Designing a minibinder for a bacterial nucleotidyl transferase domain

The target is a polymerase nucleotidyl transferase domain-containing protein from Pseudomonadota: MTNRSDHTSPTKPGVIDVDRIARDIINATVAAVAPERIVLFGSRARGDAGPDSDLDLLVVSRDSFTPQRTRQGELRRIRQALRAFRLPVDVLLYSSDEIDAWRQSPNHVIARSLREGITVYERS

The starting binder has 93 residues: MTREERIEYLEKLYEEFLEAVEKTEDPDYKIALVLEFLMTVKQEPFIPAEFKREIRAIALYFEQKDWDNETFRAAKKAVKELVERIRAYLESQ

Structure prediction before any mutation:
């Protein structure tokens, strides 16, 4: 089953390579860990990013982490999938239940990401 | 934000981080909190690019270690030292 990344809107000519690189990174992340959702946050979400700004991603796992599927193991899968890209990517990885537990922390980056971020992938 | 407000904000974030790590005994979650703290600080516009690069390097380093109590103790120390350096920078402006 293919991921739902094909629902993204096309970008303008002349900006395609930057947006395409970000889209390729998101698609590779989805292929690596099949997340529930990915939220773009930080300067790129606020609209004040330059072309060399980090790509800041909050990756939401549907299922809780277990000893058989650890947060660190899933982060390693993402890092391996992204090793060929030159754009710096920062990844925060949380499960859906961890996100729900942190909703009450307005200064927390997760809460900021949920308020200020742009959902760039969501599993159907 | 003024210089004083930036320093107070940084110290509040650090205090909240310390409180959060004390509420769990799971080193996996403690290291996740370290990474979250680092990314929160990195987002602030008053943090110079040199510190943002250092923050990313620290985050990647600890991301790749075994996530156990020994690693958390080292990560906590690295966070404390980073906060001290950023505070010194802000005071010197």
């Amino acid at each position: 089953m293919t991921n739902r990344s094909d629902h993204t809107s096309p970008t303008k000519p002349g900006v395609i390579d930057v947006d395409r690189i970000a889209r390729d990174i998101i698609n590779a992340t989805v292929a690596a860990v099949a997340p529930e959702r990915i939220v773009l946050f930080g300067s790129r979400a606020r609209g004040d990013a330059g072309p060399d700004s980090d790509l800041d991603l909050l990756v939401v796992s549907r299922d809780s982490f277990t000893p058989q599927r650890t947060r660190q193991g899933e982060l390693r899968r993402i890092r391996q999938a992204l090793r060929a890209f030159r754009l710096p990517v920062d990844v925060l990885l949380y499960s859906s239940d961890e996100i729900d537990a942190w909703r009450q922390s307005p200064n927390h980056v997760i809460a900021r990401s949920l308020r200020e971020g742009i959902t760039v992938y969501e599993r159907s | 934000m003024t210089r004083e407000e930036r320093i107070e904000y940084l110290e509040k974030l650090y205090e909240e981080f310390l409180e959060a790590v004390e509420k769990t005994e799971d080193p996996d979650y403690k290291i996740a909190l370290v990474l979250e703290f680092l990314m929160t600080v990195k987002q602030e516009p008053f943090i110079p690019a040199e510190f943002k690069r250092e923050i990313r390097a620290i985050a990647l380093y600890f991301e790749q270690k075994d996530w156990d109590n020994e690693t958390f103790r080292a990560a906590k120390k690295a966070v404390k030292e980073l906060v001290e350096r950023i505070r010194a920078y802000l005071e010197s402006q």

The target's site includes acidic D54, D56 and D90, nonpolar F41 and L92, a helix bearing R71, Q72, L75 and R79, and a stretch from W102 to R112. Every effect reported here is judged from a modelled interface, so structures and outcomes alike are computed, not measured. Each trial is compared with the best design so far, and only improvements carry forward.

Trial 1 makes the binder swaps K42->R, Q43->E, E63->D and K65->N. K42 pairs with the target's acids, Q43 touches F41 and D56, E63 reaches Q72, L75 and R79, and K65's backbone bonds to Q72. Is the effect on affinity positive, negative or null?

Prediction: Negative, most likely. R42 and N65 preserve the old contacts. E43 gains a salt bridge to target R46 but sits near like-charged D56, while the shorter D63 touches only R79. Either could be costly.

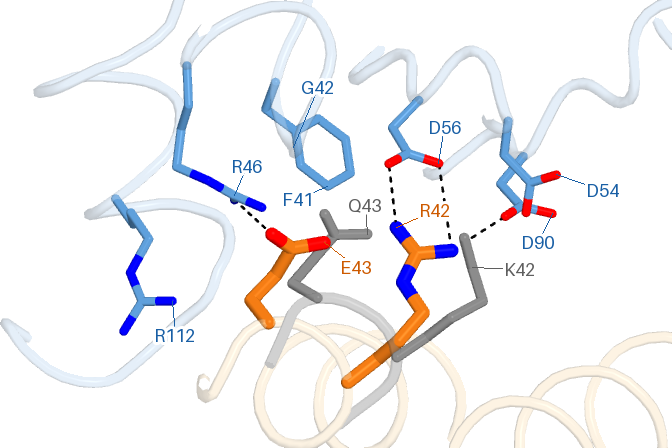
Q43->E and K42->R near target R46, D54, D56 and D90, with old side chains gray, new ones orange and target residues blue. Here and below, any dashes link polar atoms that lie close in one sampled model; a bond that most other predictions lack is treated as absent in the text.

Trial 2 tries L35->A and R73->Q. Binder L35 grazes target L75 and L92, and R73 has no lasting contact. Better, worse or a tie?

Prediction: Far better, and both swaps stay. A35 only brushes L92 and Q73 stays clear, but binder Y9 and E16 now reach target N107 and H108. Less bulk at 35 may let the helix settle differently, though neither swap is tested alone.

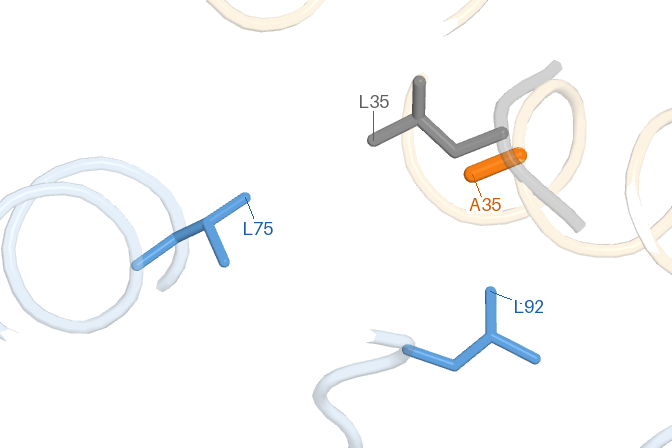
L35->A beside target L75 and L92.

Trial 3 pairs T40->A with E63->L. Binder T40 rests on target H108 and hydrogen-bonds to V109's backbone, while E63 forms a salt bridge with R79. Should we expect a boost in binding?

Prediction: No, expect a steep decline. A40 loses contact, and L63 lies against target L75, R76 and R79 with no charge to offer. The added packing apparently cannot replace the lost polar pairings.

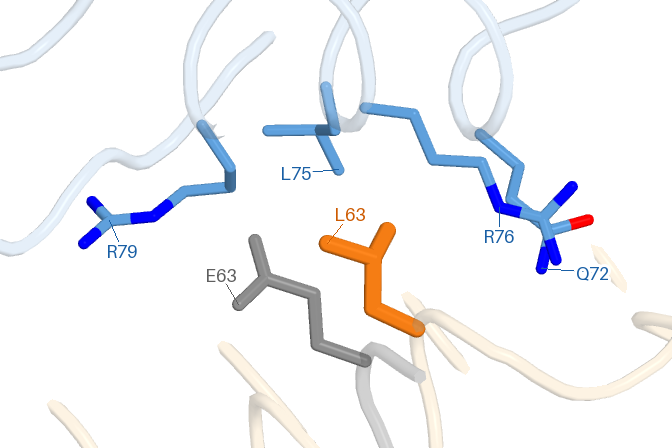
E63->L among target Q72, L75, R76 and R79.

Trial 4 brings D28->E and Q64->T. Binder D28 pairs with target R71, and Q64 skims Q72. How would this variant fare?

Prediction: Likely on par, so neither is kept. E28 trades the salt bridge for hydrogen bonds to the backbone of R71 and Q72, perhaps an even exchange. T64 falls out of contact.

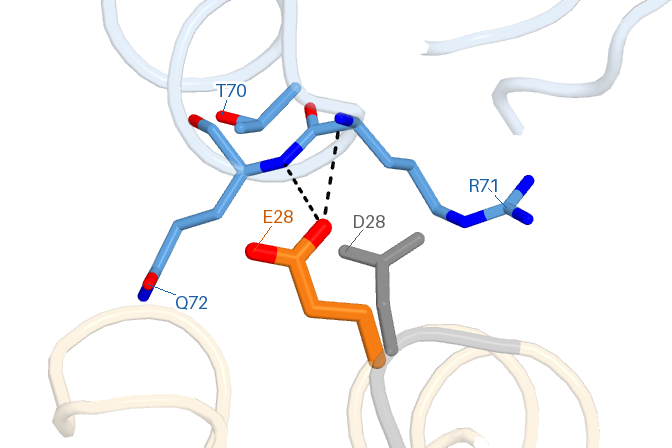
D28->E near target T70, R71 and Q72.

Trial 5 combines L13->M, A32->V, R56->M and D66->E. Binder L13 leans on target H108, A32 nestles against R71 and Y94, R56 pairs with D54 and D90, and D66 grazes Q72. Is binding impaired?

Prediction: Yes, severely. The binder adopts a different pose, with M13 at target Q72 and the other new residues out of contact. Losing R56's charge or crowding position 32 could explain the move.

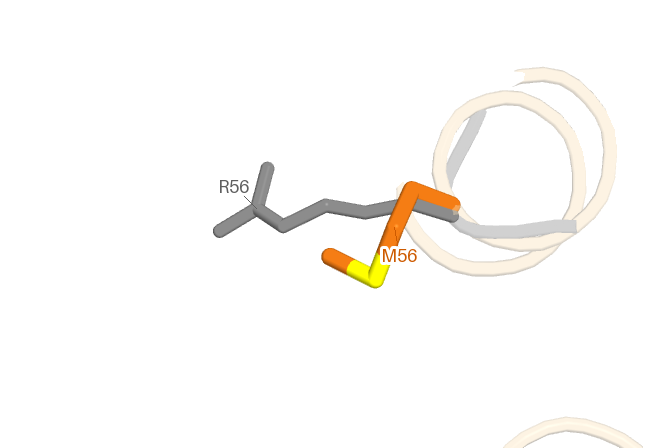
R56->M, with the old binder laid onto the new pose and no target residue close enough to draw.

Trial 6 tests A35->M and K42->H. Binder A35 brushes target L92, and K42 bridges to D54, D56 and D90. Beneficial, harmful or neutral for binding?

Prediction: Very harmful, most likely. M35 adds bulk without new contacts, and H42 keeps only a hydrogen bond to D54. A shorter, mostly uncharged histidine probably suits this acidic cluster poorly.

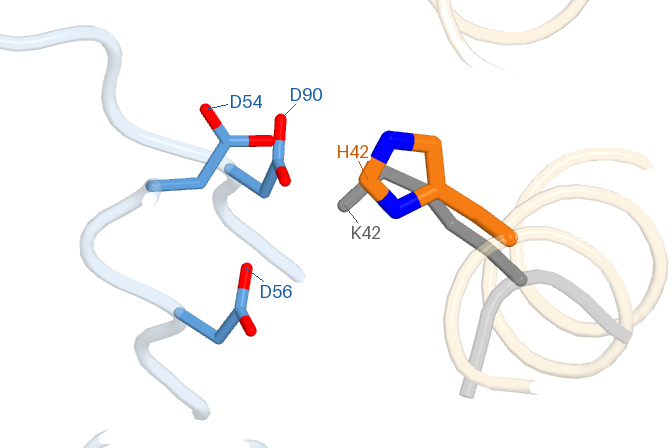
K42->H facing target D54, D56 and D90.

Trial 7 introduces E25->D, E36->G, F37->H and E44->Q. Binder E25 and F37 make no lasting contact, E36 lies against target W102 and H108 through I110, and E44 pairs with R112. Is the effect on affinity positive, negative or null?

Prediction: Positive, most likely, and all four stay. G36's backbone bonds to target Y94, while binder A20 and L13 now meet W102 and N107. D25 remains clear, and H37 and Q44 only skim H108 and R112. Glycine may allow a closer approach, but the credit belongs to the set.

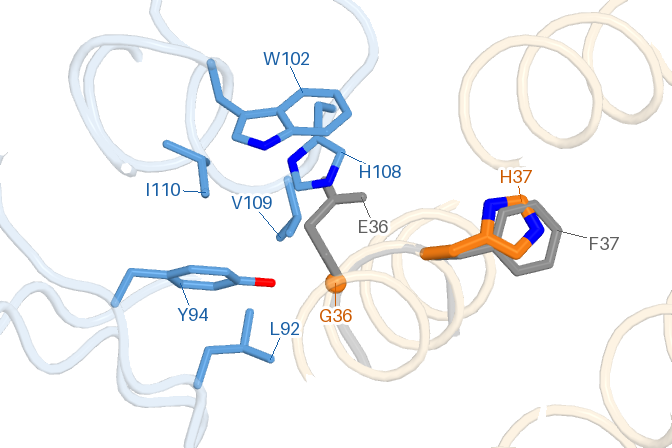
E36->G and F37->H near target Y94, W102, H108 and V109.

Trial 8 makes D28->Y and A35->K. Binder D28 pairs with target R71, and A35 lightly meets L92 and Y94. Better, worse or a tie?

Prediction: Far worse. Y28 gives up the salt bridge to rest on target T70. K35 reaches V91 and L92 but brings positive charge near R79, and binder G36 loses its bond to Y94. Repulsion and crowding are plausible causes.

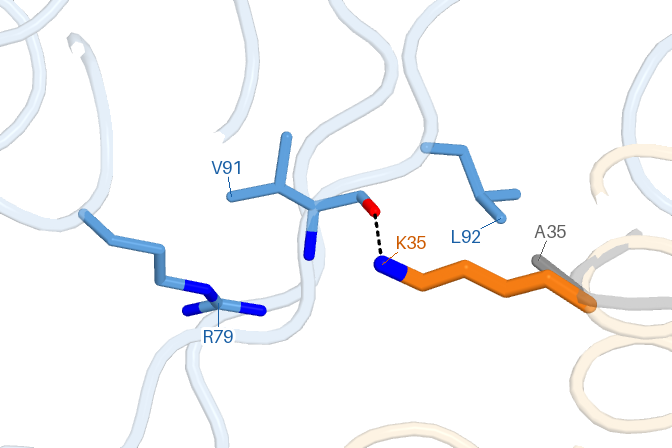
A35->K beside target R79, V91 and L92.

Trial 9 tries K12->G, A32->Q, L33->F and Q64->M. Binder K12 grazes target N107, A32 meets R71 and Y94, L33 rests on W102, and Q64 skims Q72 and R76. Should we expect tighter binding?

Prediction: No, expect a large decline. Q32 adds a bond to target L93's backbone and F33 reaches H108, yet binder Y9 and A20 lose N107 and W102. M64 changes little, and G12 loses touch. The extra bulk may displace the first helix, which glycine could also destabilize.

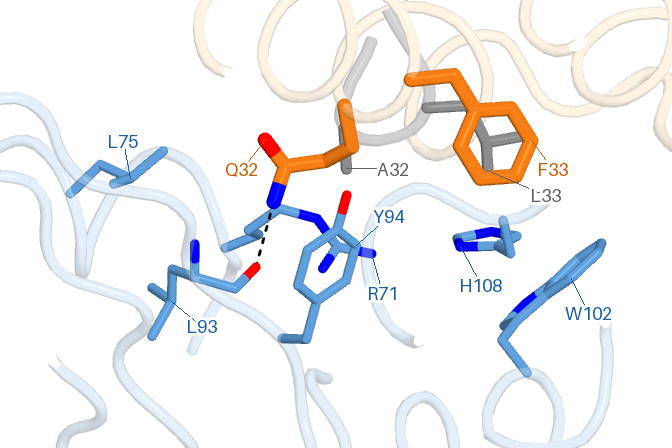
A32->Q and L33->F near target R71, L93, Y94, W102 and H108.

Trial 10 joins E63->L with D66->S. Binder E63 pairs with target R79, and D66 brushes Q72. How would the binder fare with these?

Prediction: Likely much worse. S66 keeps the same light touch, while L63 lies against target L75 and R79. As in trial 3, the missing salt bridge is a likely cause.

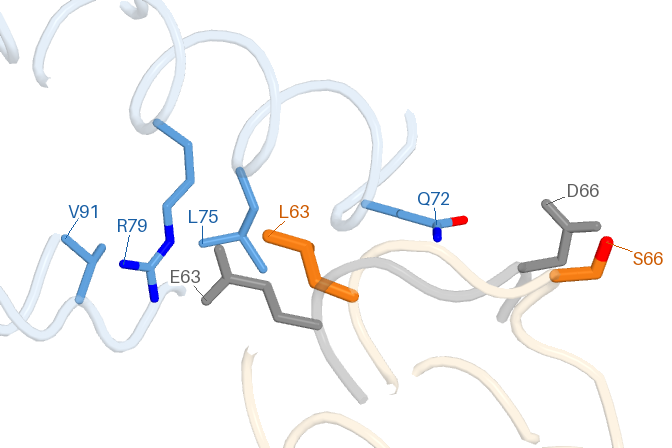
E63->L and D66->S near target Q72, L75 and R79.

Trial 11 brings K12->R, M39->Q, K42->Y and Q43->L. Binder K12 skims target N107, M39 covers D90, L92 and V109, K42 engages the acidic cluster, and Q43 rests on F41. Is binding impaired?

Prediction: Yes, heavily. R12 and L43 keep their partners, and Q39 hydrogen-bonds to target D90 but leaves V109. Y42 merely grazes D54, so lost charge pairing is the leading suspect.

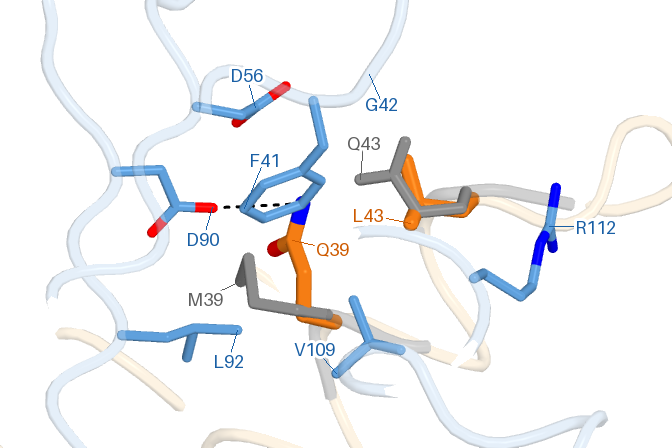
Q43->L and M39->Q near target F41, D90, L92 and V109.

Trial 12 tests Y9->F and W67->R. Binder Y9 touches and hydrogen-bonds to target N107, while W67 spreads over R71, Q72 and L75. Beneficial, harmful or neutral for binding?

Prediction: Neutral, most likely, and neither is kept. F9 only brushes R112, and R67 holds Q72 while sitting near like-charged R71. New packing by binder D28, A32 and M39 may offset the losses.

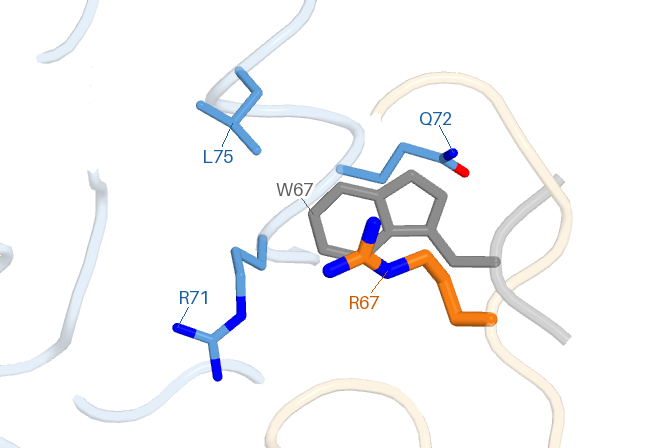
W67->R beside target R71, Q72 and L75.

Trial 13 combines L33->Q, H37->F, K42->E and R56->F. Binder L33 rests on target W102, H37 skims H108, and K42 and R56 both pair with the acidic cluster. Is the effect on affinity positive, negative or null?

Prediction: Strongly negative, most likely. The model cannot place this binder reliably, so its contacts are unknown. Removing both positive charges and presenting an acid to the target's acids could well undo the interface.

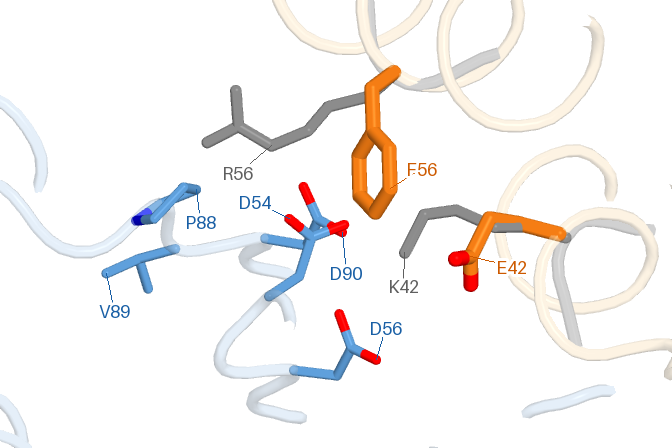
R56->F and K42->E, laid onto the earlier design's pose, near target D54, D56, P88 and D90.

Trial 14 makes Q43->E and E63->L. Binder Q43 leans on target F41, and E63 pairs with R79. Better, worse or a tie?

Prediction: Far worse. E43 again pairs with target R46 while nearing like-charged D56, and L63 again has no salt bridge. Leucine at 63 has now accompanied large losses with different partner swaps, suggesting that the charge matters.

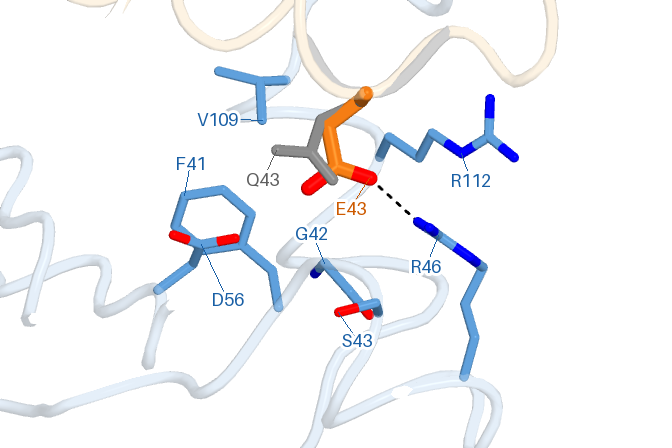
Q43->E among target F41, R46 and D56.

Trial 15 tries Y9->L and W67->V. Binder Y9 bonds to target N107, and W67 covers R71, Q72 and L75. Should we expect a boost in binding?

Prediction: Yes, a boost is likely, and both swaps stay. L9 still rests on N107, V67 keeps only Q72, and binder D28 now packs against R71. Smaller side chains may seat more easily, but the contacts do not clearly explain the gain.

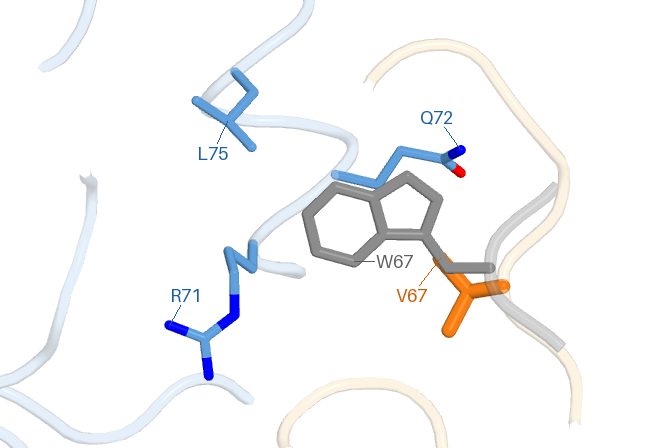
W67->V beside target R71, Q72 and L75.

Trial 16 pairs L33->F with Q64->L. Binder L33 lies on target W102, and Q64 grazes Q72. How would this variant fare?

Prediction: Likely worse. F33 stays on W102 and L64 skims Q72 and R76, but binder Y29 loses its hydrogen bond to W102. The larger ring may disturb that neighbor.

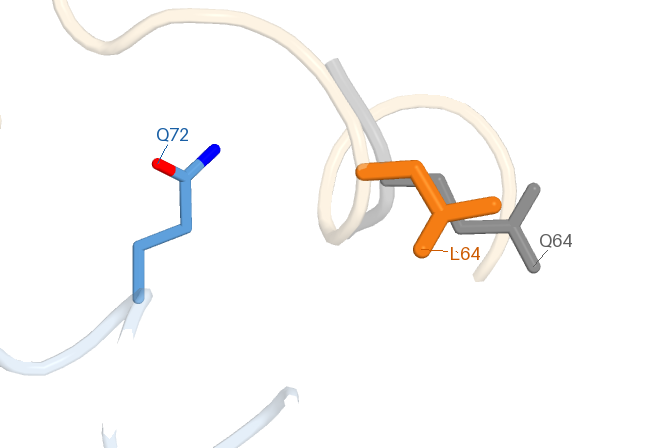
Q64->L near target Q72.

The best design overall comes from trial 15, has a confidently modelled interface and is predicted to bind far better than the start. It carries Y9->L, E25->D, L35->A, E36->G, F37->H, E44->Q, W67->V and R73->Q.

Its sequence is: MTREERIELLEKLYEEFLEAVEKTDDPDYKIALVAGHLMTVKQQPFIPAEFKREIRAIALYFEQKDVDNETFQAAKKAVKELVERIRAYLESQ

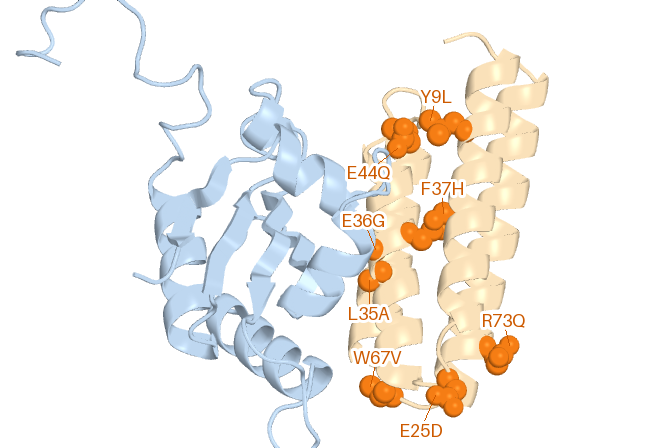
The final complex, with the target pale blue, the binder pale orange and side chains that differ from the start as orange spheres.

So what does this target want? The predictions favor matched charges: binder K42 and R56 against the target's acidic cluster, and E63 against R79. An acid at 28 suits target R71, though that salt bridge appears replaceable.

They also favor small residues at binder positions 32, 35 and 36, where the second helix passes target L92 and Y94. Around them, binder M39 covers L92 and V109, T40 bonds to V109's backbone, and Q43 rests on F41. Binder A20, Y29 and L33 meet target W102, and modest nonpolar residues serve at 9 and 67.

The predictions argue against bulk at 32 or 35, phenylalanine at 33, an acid at 43, and losing the charge at 42, 56 or 63. Since every swap came with others, each of these preferences is an inference.